How do you grip a surface that is greasy in one place and acidic just beside it? Our target, a DUF6883 domain-containing protein from Cyanobacteriota, offers strands bearing aromatic and aliphatic side chains, bordered by loops with prolines and carboxylates. Our binder, a nanobody, has to accommodate both chemistries. All structures and binding effects here are computed rather than measured.

Here is the target: MKLPNGHKADLGDKLERYSLNPDHPKGKHKALLFEKRLGITLKNKDILEQALREAAREGEAEFYKIDPYGTHYDLEFSLKTDVGSSLILSCWIVRVTEDFPRLTNTYPIDP

And here is the starting nanobody: QVQLVESGGGLVQPGRSLRLSCAASGYISSALIMAWYRQAPGKQRELVASINFQGYAYYADSVKGRFTISRDNGKNTVYLQMNSLKPEDTAVYYCNVGGDSYWGQGTQVTVSS

Predicted complex (target, then binder):
């Protein structure tokens, strides 16, 4: 299925604050994987942002759970760069107070 | 502008059933969650059940297995089928769309022996 209103997907500052932040205590491991496997860092984060927006708009999302905060979805997609290729997990929430998906997490996963 | 109109409340004996309905007038985004909350005298309002456009539903533990939420997306209507009612289910039941955005006026459900 597609994310509800995926064309309105909101990445917030998740990449800068967490997933690509080399100084974040737990997120730094994800940042290292993005750099190692794909050559993606904060300096070229637009590559990942564009891929995430395309995945949110066109990708096949999977229902994860519904709770008092909203509906949670997982969305896997492949990403290829000049450095390499990887399968990417992106995690999204459609909050109970909103009508669009928000990025909650993203990282490379093993095939 | 959206208005929510609940119906189906009433006085029933324990063990009986009621079906609540809530119709939304006006435009609502299909991505919004529709929900039922309840507030018993002297208690805070609590989430009873919620349902998204795709039909995935959440239930409070106190009502799991007894209550069923459903929605008719073509009519912008949400239902709450309440089976095996207990005195503890006595409350005003409120329809909600979009969390803090839209609330109904409430319908009284009283379960009394």
């Amino acid at each position: 299925m597609k994310l509800p209103n995926g064309h309105k997907a909101d990445l917030g500052d998740k990449l800068e604050r967490y997933s690509l932040n080399p100084d974040h205590p737990k997120g730094k491991h994800k940042a290292l994987l993005f750099e190692k496997r794909l050559g993606i860092t904060l300096k070229n984060k637009d590559i990942l942002e564009q891929a995430l927006r395309e995945a949110a708009r066109e990708g096949e999302a999977e229902f994860y759970k519904i709770d008092p905060y909203g509906t949670h979805y997982d969305l896997e997609f492949s990403l290829k760069t000049d450095v390499g290729s990887s399968l990417i997990l992106s995690c999204w929430i459609v909050r109970v107070t909103e009508d669009f998906p928000r990025l909650t997490n993203t990282y490379p996963i093993d095939p | 502008q959206v208005q929510l109109v609940e119906s189906g409340g009433g006085l029933v004996q324990p063990g009986r059933s009621l079906r609540l309905s809530c119709a939304a007038s006006g435009y609502i985004s299909s991505a919004l969650i529709m929900a039922w909350y309840r507030q018993a005298p002297g208690k805070q309002r609590e989430l009873v059940a919620s349902i998204n456009f795709q039909g995935y539903a959440y239930y409070a533990d106190s009502v799991k297995g007894r209550f069923t939420i459903s929605r008719d997306n073509g009519k912008n209507t949400v239902y709450l089928q309440m089976n095996s009612l207990k005195p503890e289910d006595t409350a005003v039941y409120y329809c909600n769309v979009g969390g803090d955005s839209y609330w109904g006026q409430g319908t009284q459900v009283t379960v009394s022996s």

Numbering is sequential along each chain, without an antibody scheme. At the start, the binder's CDR1 loop lies against target E98 and D99, while CDR2 meets the target's stretch from F63 to Y73. Each trial changes the best design so far, which we'll call the template.

## Trial 1: Y56I, Y58V, G99I

In CDR2, Y56 rests on target F63 and Y58 covers target I66, D67 and P68. In CDR3, G99 grazes target V96 and T97. All three become branched aliphatic residues. The predicted outcome is a large loss of affinity. No reliable pose emerges, so contacts can't tell us which change is responsible.

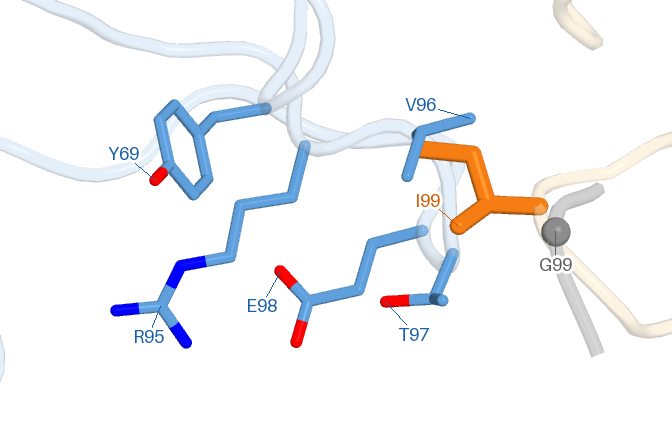
G99I overlaid on the template's pose near target V96 and T97, with the old residue gray, the new one orange and target residues blue. Each close-up shows one of several predicted models, with close polar atoms joined by dashes; some don't hold up in repeat predictions, and the text doesn't count them.

## Trial 2: A31G, Q54E

Binder A31 leans on target D99, and binder Q54 lies against target Y73 and hydrogen-bonds to it. Here's the takeaway for this pair: predicted binding improves. E54 keeps both interactions and also reaches target M1, while G31 sits lightly among target P4, N5, V94, E98 and D99. The added contact or a roomier fit could explain the gain. Both changes enter the template.

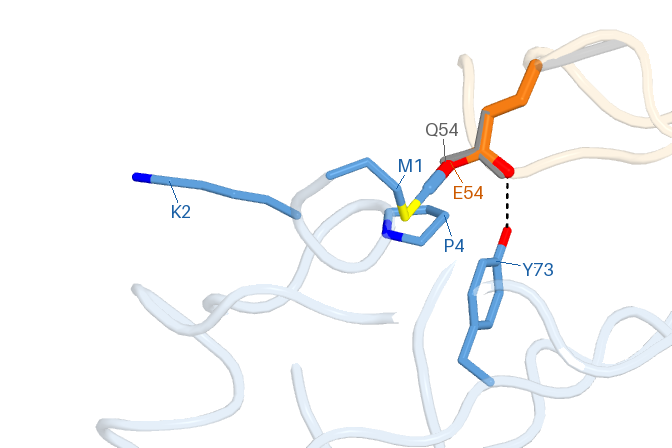
Q54E beside target M1 and Y73.

## Trial 3: S50L, Y58W

Two CDR2 residues grow: S50, which just brushes target I66, and Y58, over target I66, D67 and P68. Assuming the binder acquires both changes, the complex is predicted to be more stable. L50 reaches target P68 and V96, W58 keeps the tyrosine's partners, and binder N52 settles against target I66. Together they probably bury more nonpolar surface. We carry both forward.

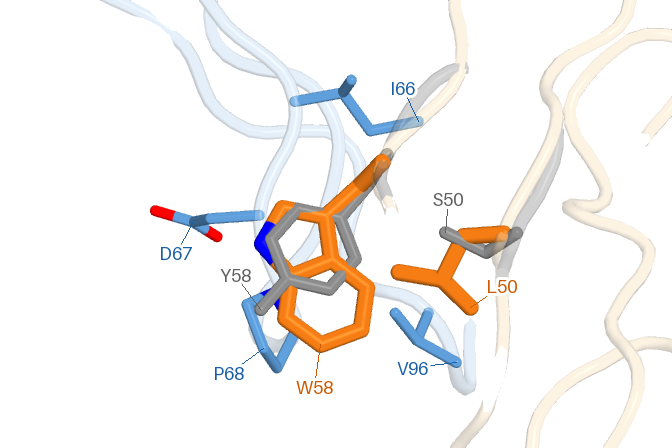
Y58W and S50L with target I66, D67, P68 and V96.

## Trial 4: G31A, W58Y

Now we restore two starting residues, replacing the glycine near target D99 and the tryptophan over target I66 to P68. The computed outcome is a destabilized complex. A31 again presses on target D99 and Y58 keeps the same partners, but binder N52 loses target I66. At least one of G31 and W58 seems to matter, and both stay.

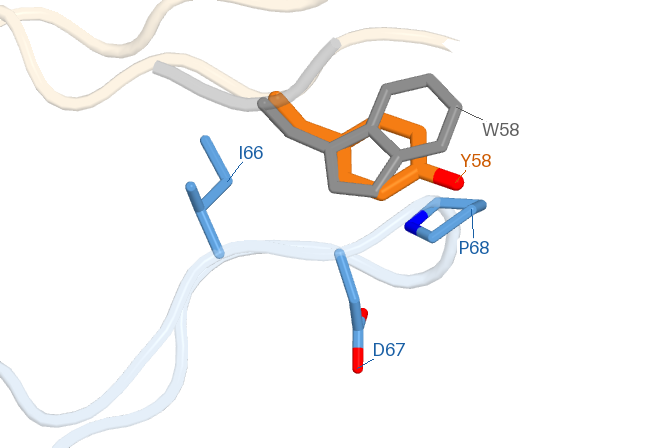
W58Y over target I66, D67 and P68.

## Trial 5: I51F, G99Q

Binder I51 skims target I66, and binder G99 now shares a backbone hydrogen bond with target V96. Introducing these changes is expected to lower binding. F51 finds no lasting contact, Q99 only grazes target T97, and binder S29 loses its hydrogen bonds to target N5 and D99. That suggests a disturbance spreading to CDR1.

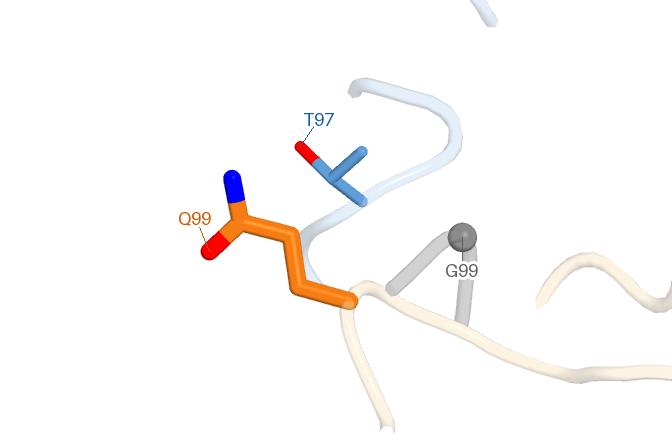
G99Q near target T97, with the template overlaid on the new pose.

## Trial 6: G31T, E54L

Binder G31 lies close to target P4 and N5; binder E54 touches target M1 and hydrogen-bonds to target Y73. The predicted outcome is a steep loss of affinity. T31 and binder F53 meet target P4, but binder S29 loses its bond to target N5. Leucine also cannot supply the side-chain hydrogen bond to Y73. Either loss could contribute.

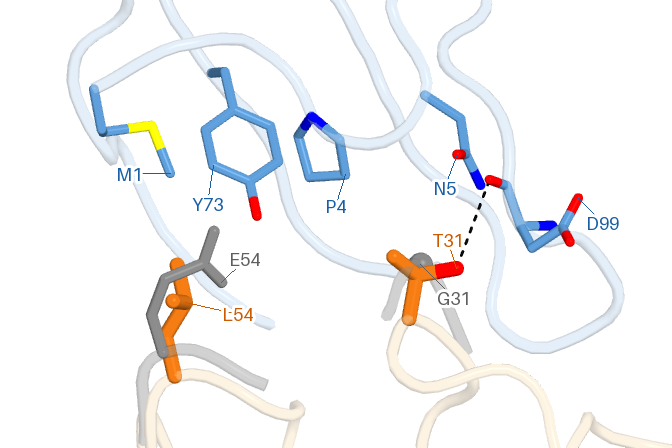
G31T and E54L among target M1, P4, N5 and Y73.

## Trial 7: Y56R, G98D

Next, charges replace binder Y56, on target F63, and binder G98, which skirts target V96 and T97. The takeaway: modelled binding deteriorates sharply. R56 still touches F63 and D98 meets T97, but binder G99 loses its backbone bond to target V96. Arginine may substitute poorly for a ring, and aspartate may be unwelcome beside an acidic loop.

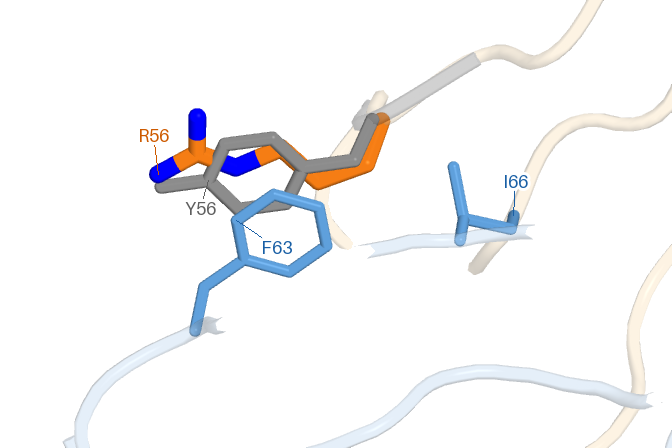
Y56R beside target F63 and I66.

## Trial 8: S30K, L32A, G99A

In the binder, S30 has no regular partner, L32 leans on target D99, and G99 bonds to the backbone of target V96. With all three changes, the complex is expected to be more stable. A99 sits against target E98, K30 grazes target P4, and A32 only brushes target E98 and D99. Binder L50 and N52 lose contact with target P68 and I66 respectively, so contacts alone don't explain the gain. Perhaps lysine's charge suits this acidic neighborhood, or A99's methyl fits snugly. All three join the template.

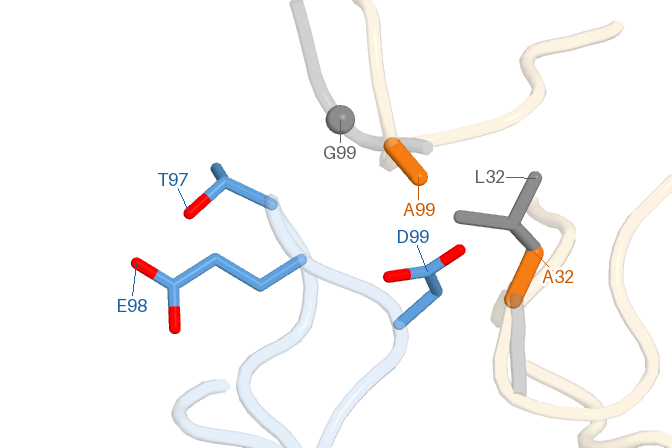
G99A and L32A near target T97, E98 and D99, with the previous template overlaid on the new pose.

## Trial 9: G31L, W58I, A99L

Branched hydrophobic residues replace binder G31 near target P4, W58 over target I66 to P68, and A99 against target E98. The modelled outcome is a greatly destabilized complex, with no dependable pose. Crowding at the two small positions is plausible, as is the cost of removing a broad ring.

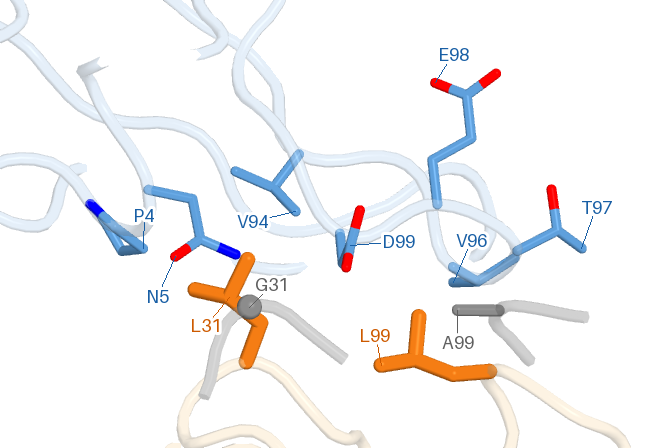
G31L and A99L with target P4, N5, E98 and D99.

## Trial 10: G31L, Y56F

The same leucine replaces binder G31, near target P4 and N5, while binder Y56, on target F63, sheds its hydroxyl. Introducing the pair is predicted to lower binding considerably. F56 keeps F63, and L31 presses on P4 and N5. However, binder S29 loses its bond to N5, and binder I33 leaves target G70. The leucine may be wedging CDR1 out of place.

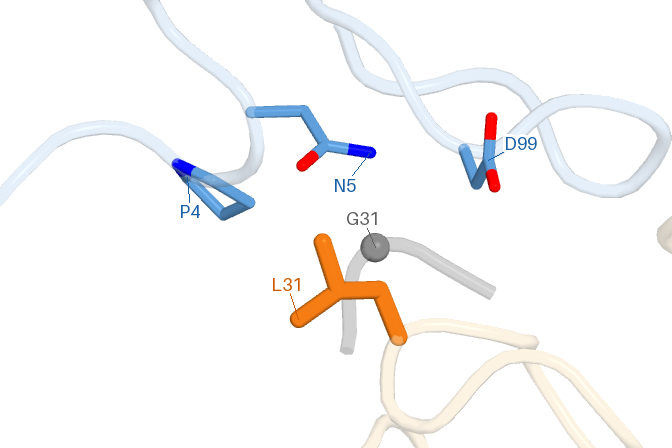
G31L beside target P4, N5 and D99.

## Trial 11: G31Y, A99R

Here binder G31, beside target P4 and N5, becomes aromatic, and binder A99, against target E98, becomes positive. The prediction is a large loss of affinity. Y31 contacts P4 and N5, and binder S29 again loses its bond to N5. You might expect a salt bridge to E98, but R99 merely brushes target T97. Both side chains may be too large.

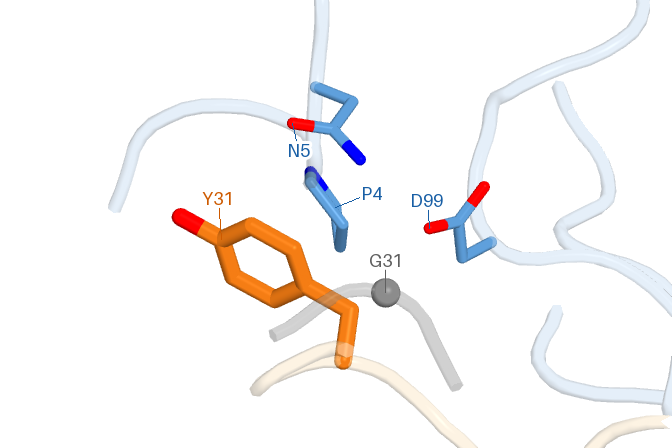
G31Y beside target P4, N5 and D99.

## Trial 12: Y56T, A99N

Small polar residues replace binder Y56, on target F63, and binder A99, on target E98. Here's the takeaway: predicted binding deteriorates badly. T56 touches target F63 and I66, while N99 only skims target T97. Threonine has more neighbors, but probably can't match a ring's surface, and losing the E98 contact may add to the cost.

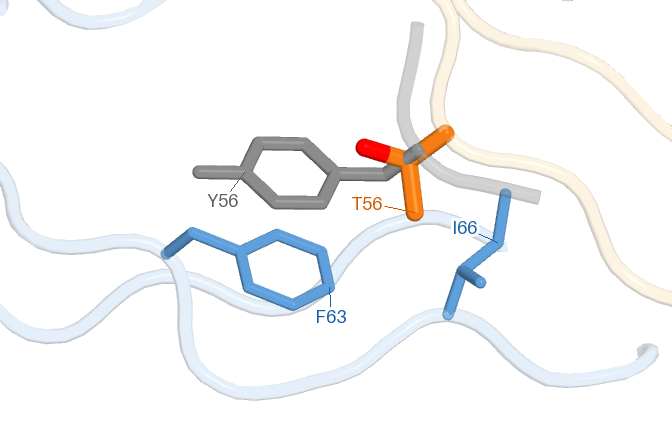
Y56T with target F63 and I66.

## Trial 13: N52H, G98E

Binder N52 hydrogen-bonds to target T71, and binder G98 lies lightly against target V96 and T97. Assuming the binder takes both changes, the complex is predicted to be far less stable. There is no trustworthy pose to inspect. Histidine might spoil the bond's geometry, or the acidic target loop might repel the new glutamate.

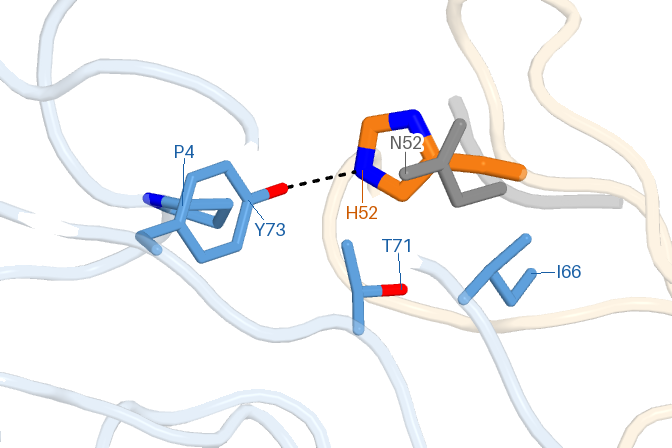
N52H among target I66, T71 and Y73.

## Trial 14: K30Y, G98D

Both binder residues make only glancing contact, K30 with target P4 and G98 with target V96 and T97. The computed outcome is strong destabilization. Y30 now rests on P4 and D98 still only grazes its neighbors, so contacts explain little. Charge might: both changes make the binder more negative near an acidic patch.

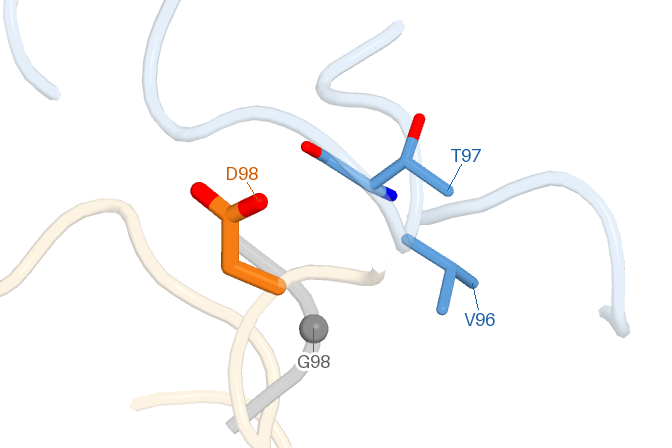
G98D beside target V96 and T97.

## Trial 15: K30P, A32P

Two prolines enter CDR1, where K30 brushes target P4 and A32 brushes target E98 and D99. Introducing them is expected to lower binding greatly. Neither holds a target contact, binder S29 loses its bond to target N5, and binder A99 leaves target E98. Proline restricts the backbone, so the loop probably changes shape.

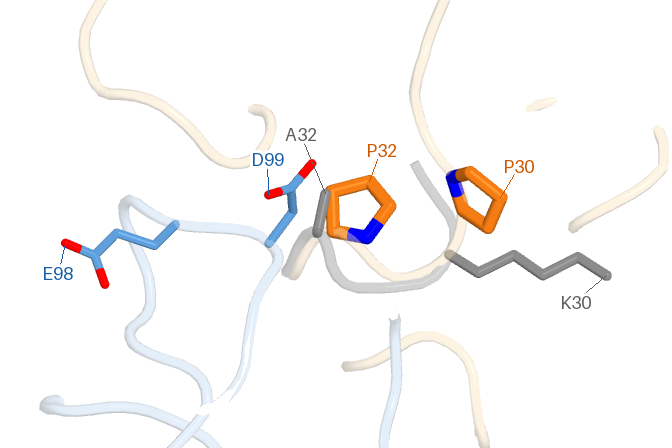
A32P and K30P with target E98 and D99.

## Trial 16: Y56L, G98L

Leucines replace binder Y56, on target F63, and binder G98, near target V96 and T97. The predicted outcome is a loss of affinity. L56 contacts target F63, K65 and I66, and L98 meets target T97 and E98. Binder A99 trades target E98 for packing and a backbone bond with target V96, while binder E54 loses its bond to target Y73. The new contacts apparently don't repay what is given up.

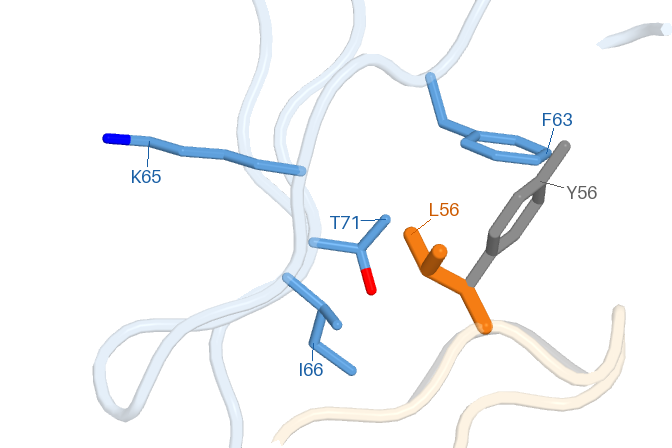
Y56L among target F63, K65 and I66.

## Trial 17: L50G, N52Q

We remove the side chain of binder L50, on target V96, and lengthen binder N52, bonded to target T71. The takeaway: computed binding deteriorates severely. Both replacements make only faint contact, and binder E54 loses target M1 and its bond to target Y73. An empty space at 50, an overlong amide at 52, or both may loosen CDR2.

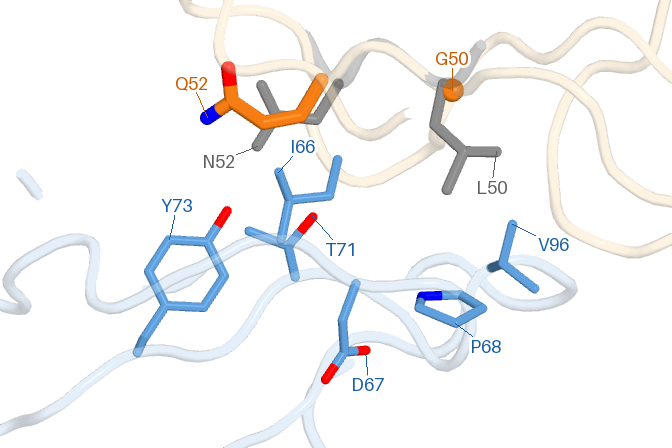
N52Q and L50G with target I66, T71, Y73 and V96.

## Trial 18: L50D, N52V, G98Y

Binder L50, on target V96, turns acidic; binder N52, bonded to target T71, turns nonpolar; and binder G98, near target T97, gains a ring. With these changes, the complex is expected to be much less stable. The pose is too uncertain to read, though a charge facing valine and a missing hydrogen-bonding group are reasonable suspects.

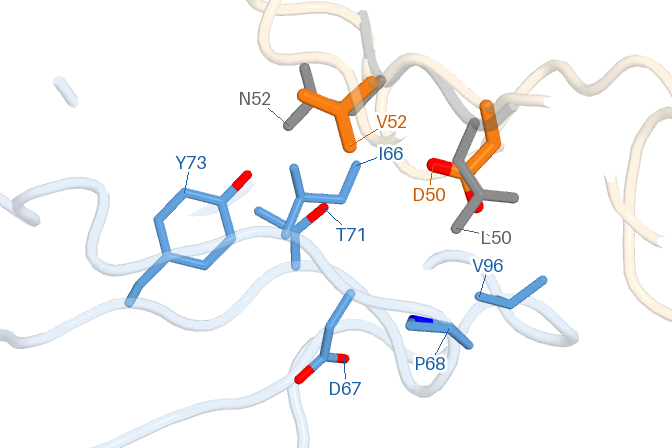
L50D and N52V overlaid on the template's pose near target I66, T71 and V96.

## Trial 19: L50S, W58Y

Binder L50, on target V96, and binder W58, over target I66, D67 and P68, revert to their starting residues. The modelled outcome is a strongly destabilized complex. Y58 keeps the same partners, but S50 gives up V96 and scarcely reaches I66. This supports the value of the larger pair without separating their contributions.

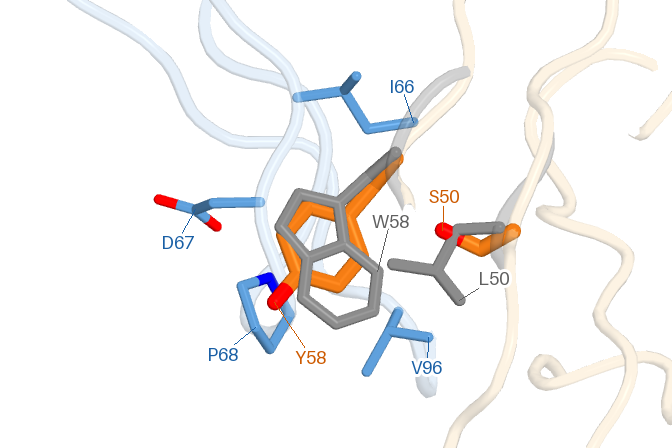
W58Y and L50S with target I66, D67, P68 and V96.

## What this target wants

The best design carries S30K, A31G, L32A, S50L, Q54E, Y58W and G99A. It is predicted to bind far better than the start, through a confidently modelled interface.

Here is its sequence: QVQLVESGGGLVQPGRSLRLSCAASGYISKGAIMAWYRQAPGKQRELVALINFEGYAWYADSVKGRFTISRDNGKNTVYLQMNSLKPEDTAVYYCNVGADSYWGQGTQVTVSS

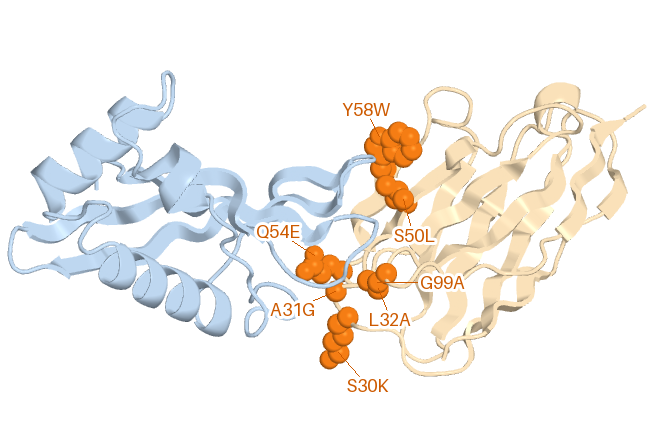
The final complex, with the target pale blue, the binder pale orange and side chains that differ from the start as orange spheres.

Because the changes come in groups, preferences at single positions remain inferences. The predictions favor broad nonpolar cover from the binder: tyrosine at 56 on target F63, tryptophan at 58 over target I66 to P68, and leucine at 50 on target V96. Binder I33 and L47, never varied, add contacts with target V96 and P68 respectively.

Around that patch, they favor well-placed hydrogen bonds: binder N52 to target T71, binder E54 to target Y73, and binder S29 to target N5 and D99. Near the target's acidic loop they favor small binder residues, glycine at 31 and 98 and alanine at 32 and 99, alongside lysine at 30.

They disfavor bulk at binder 31, 98 and 99, acids at 98, prolines at 30 and 32, and replacing N52 or shrinking 50, 56 or 58. In short, the predictions favor a binder that fills the space over the target's strands and leaves room beside its loops.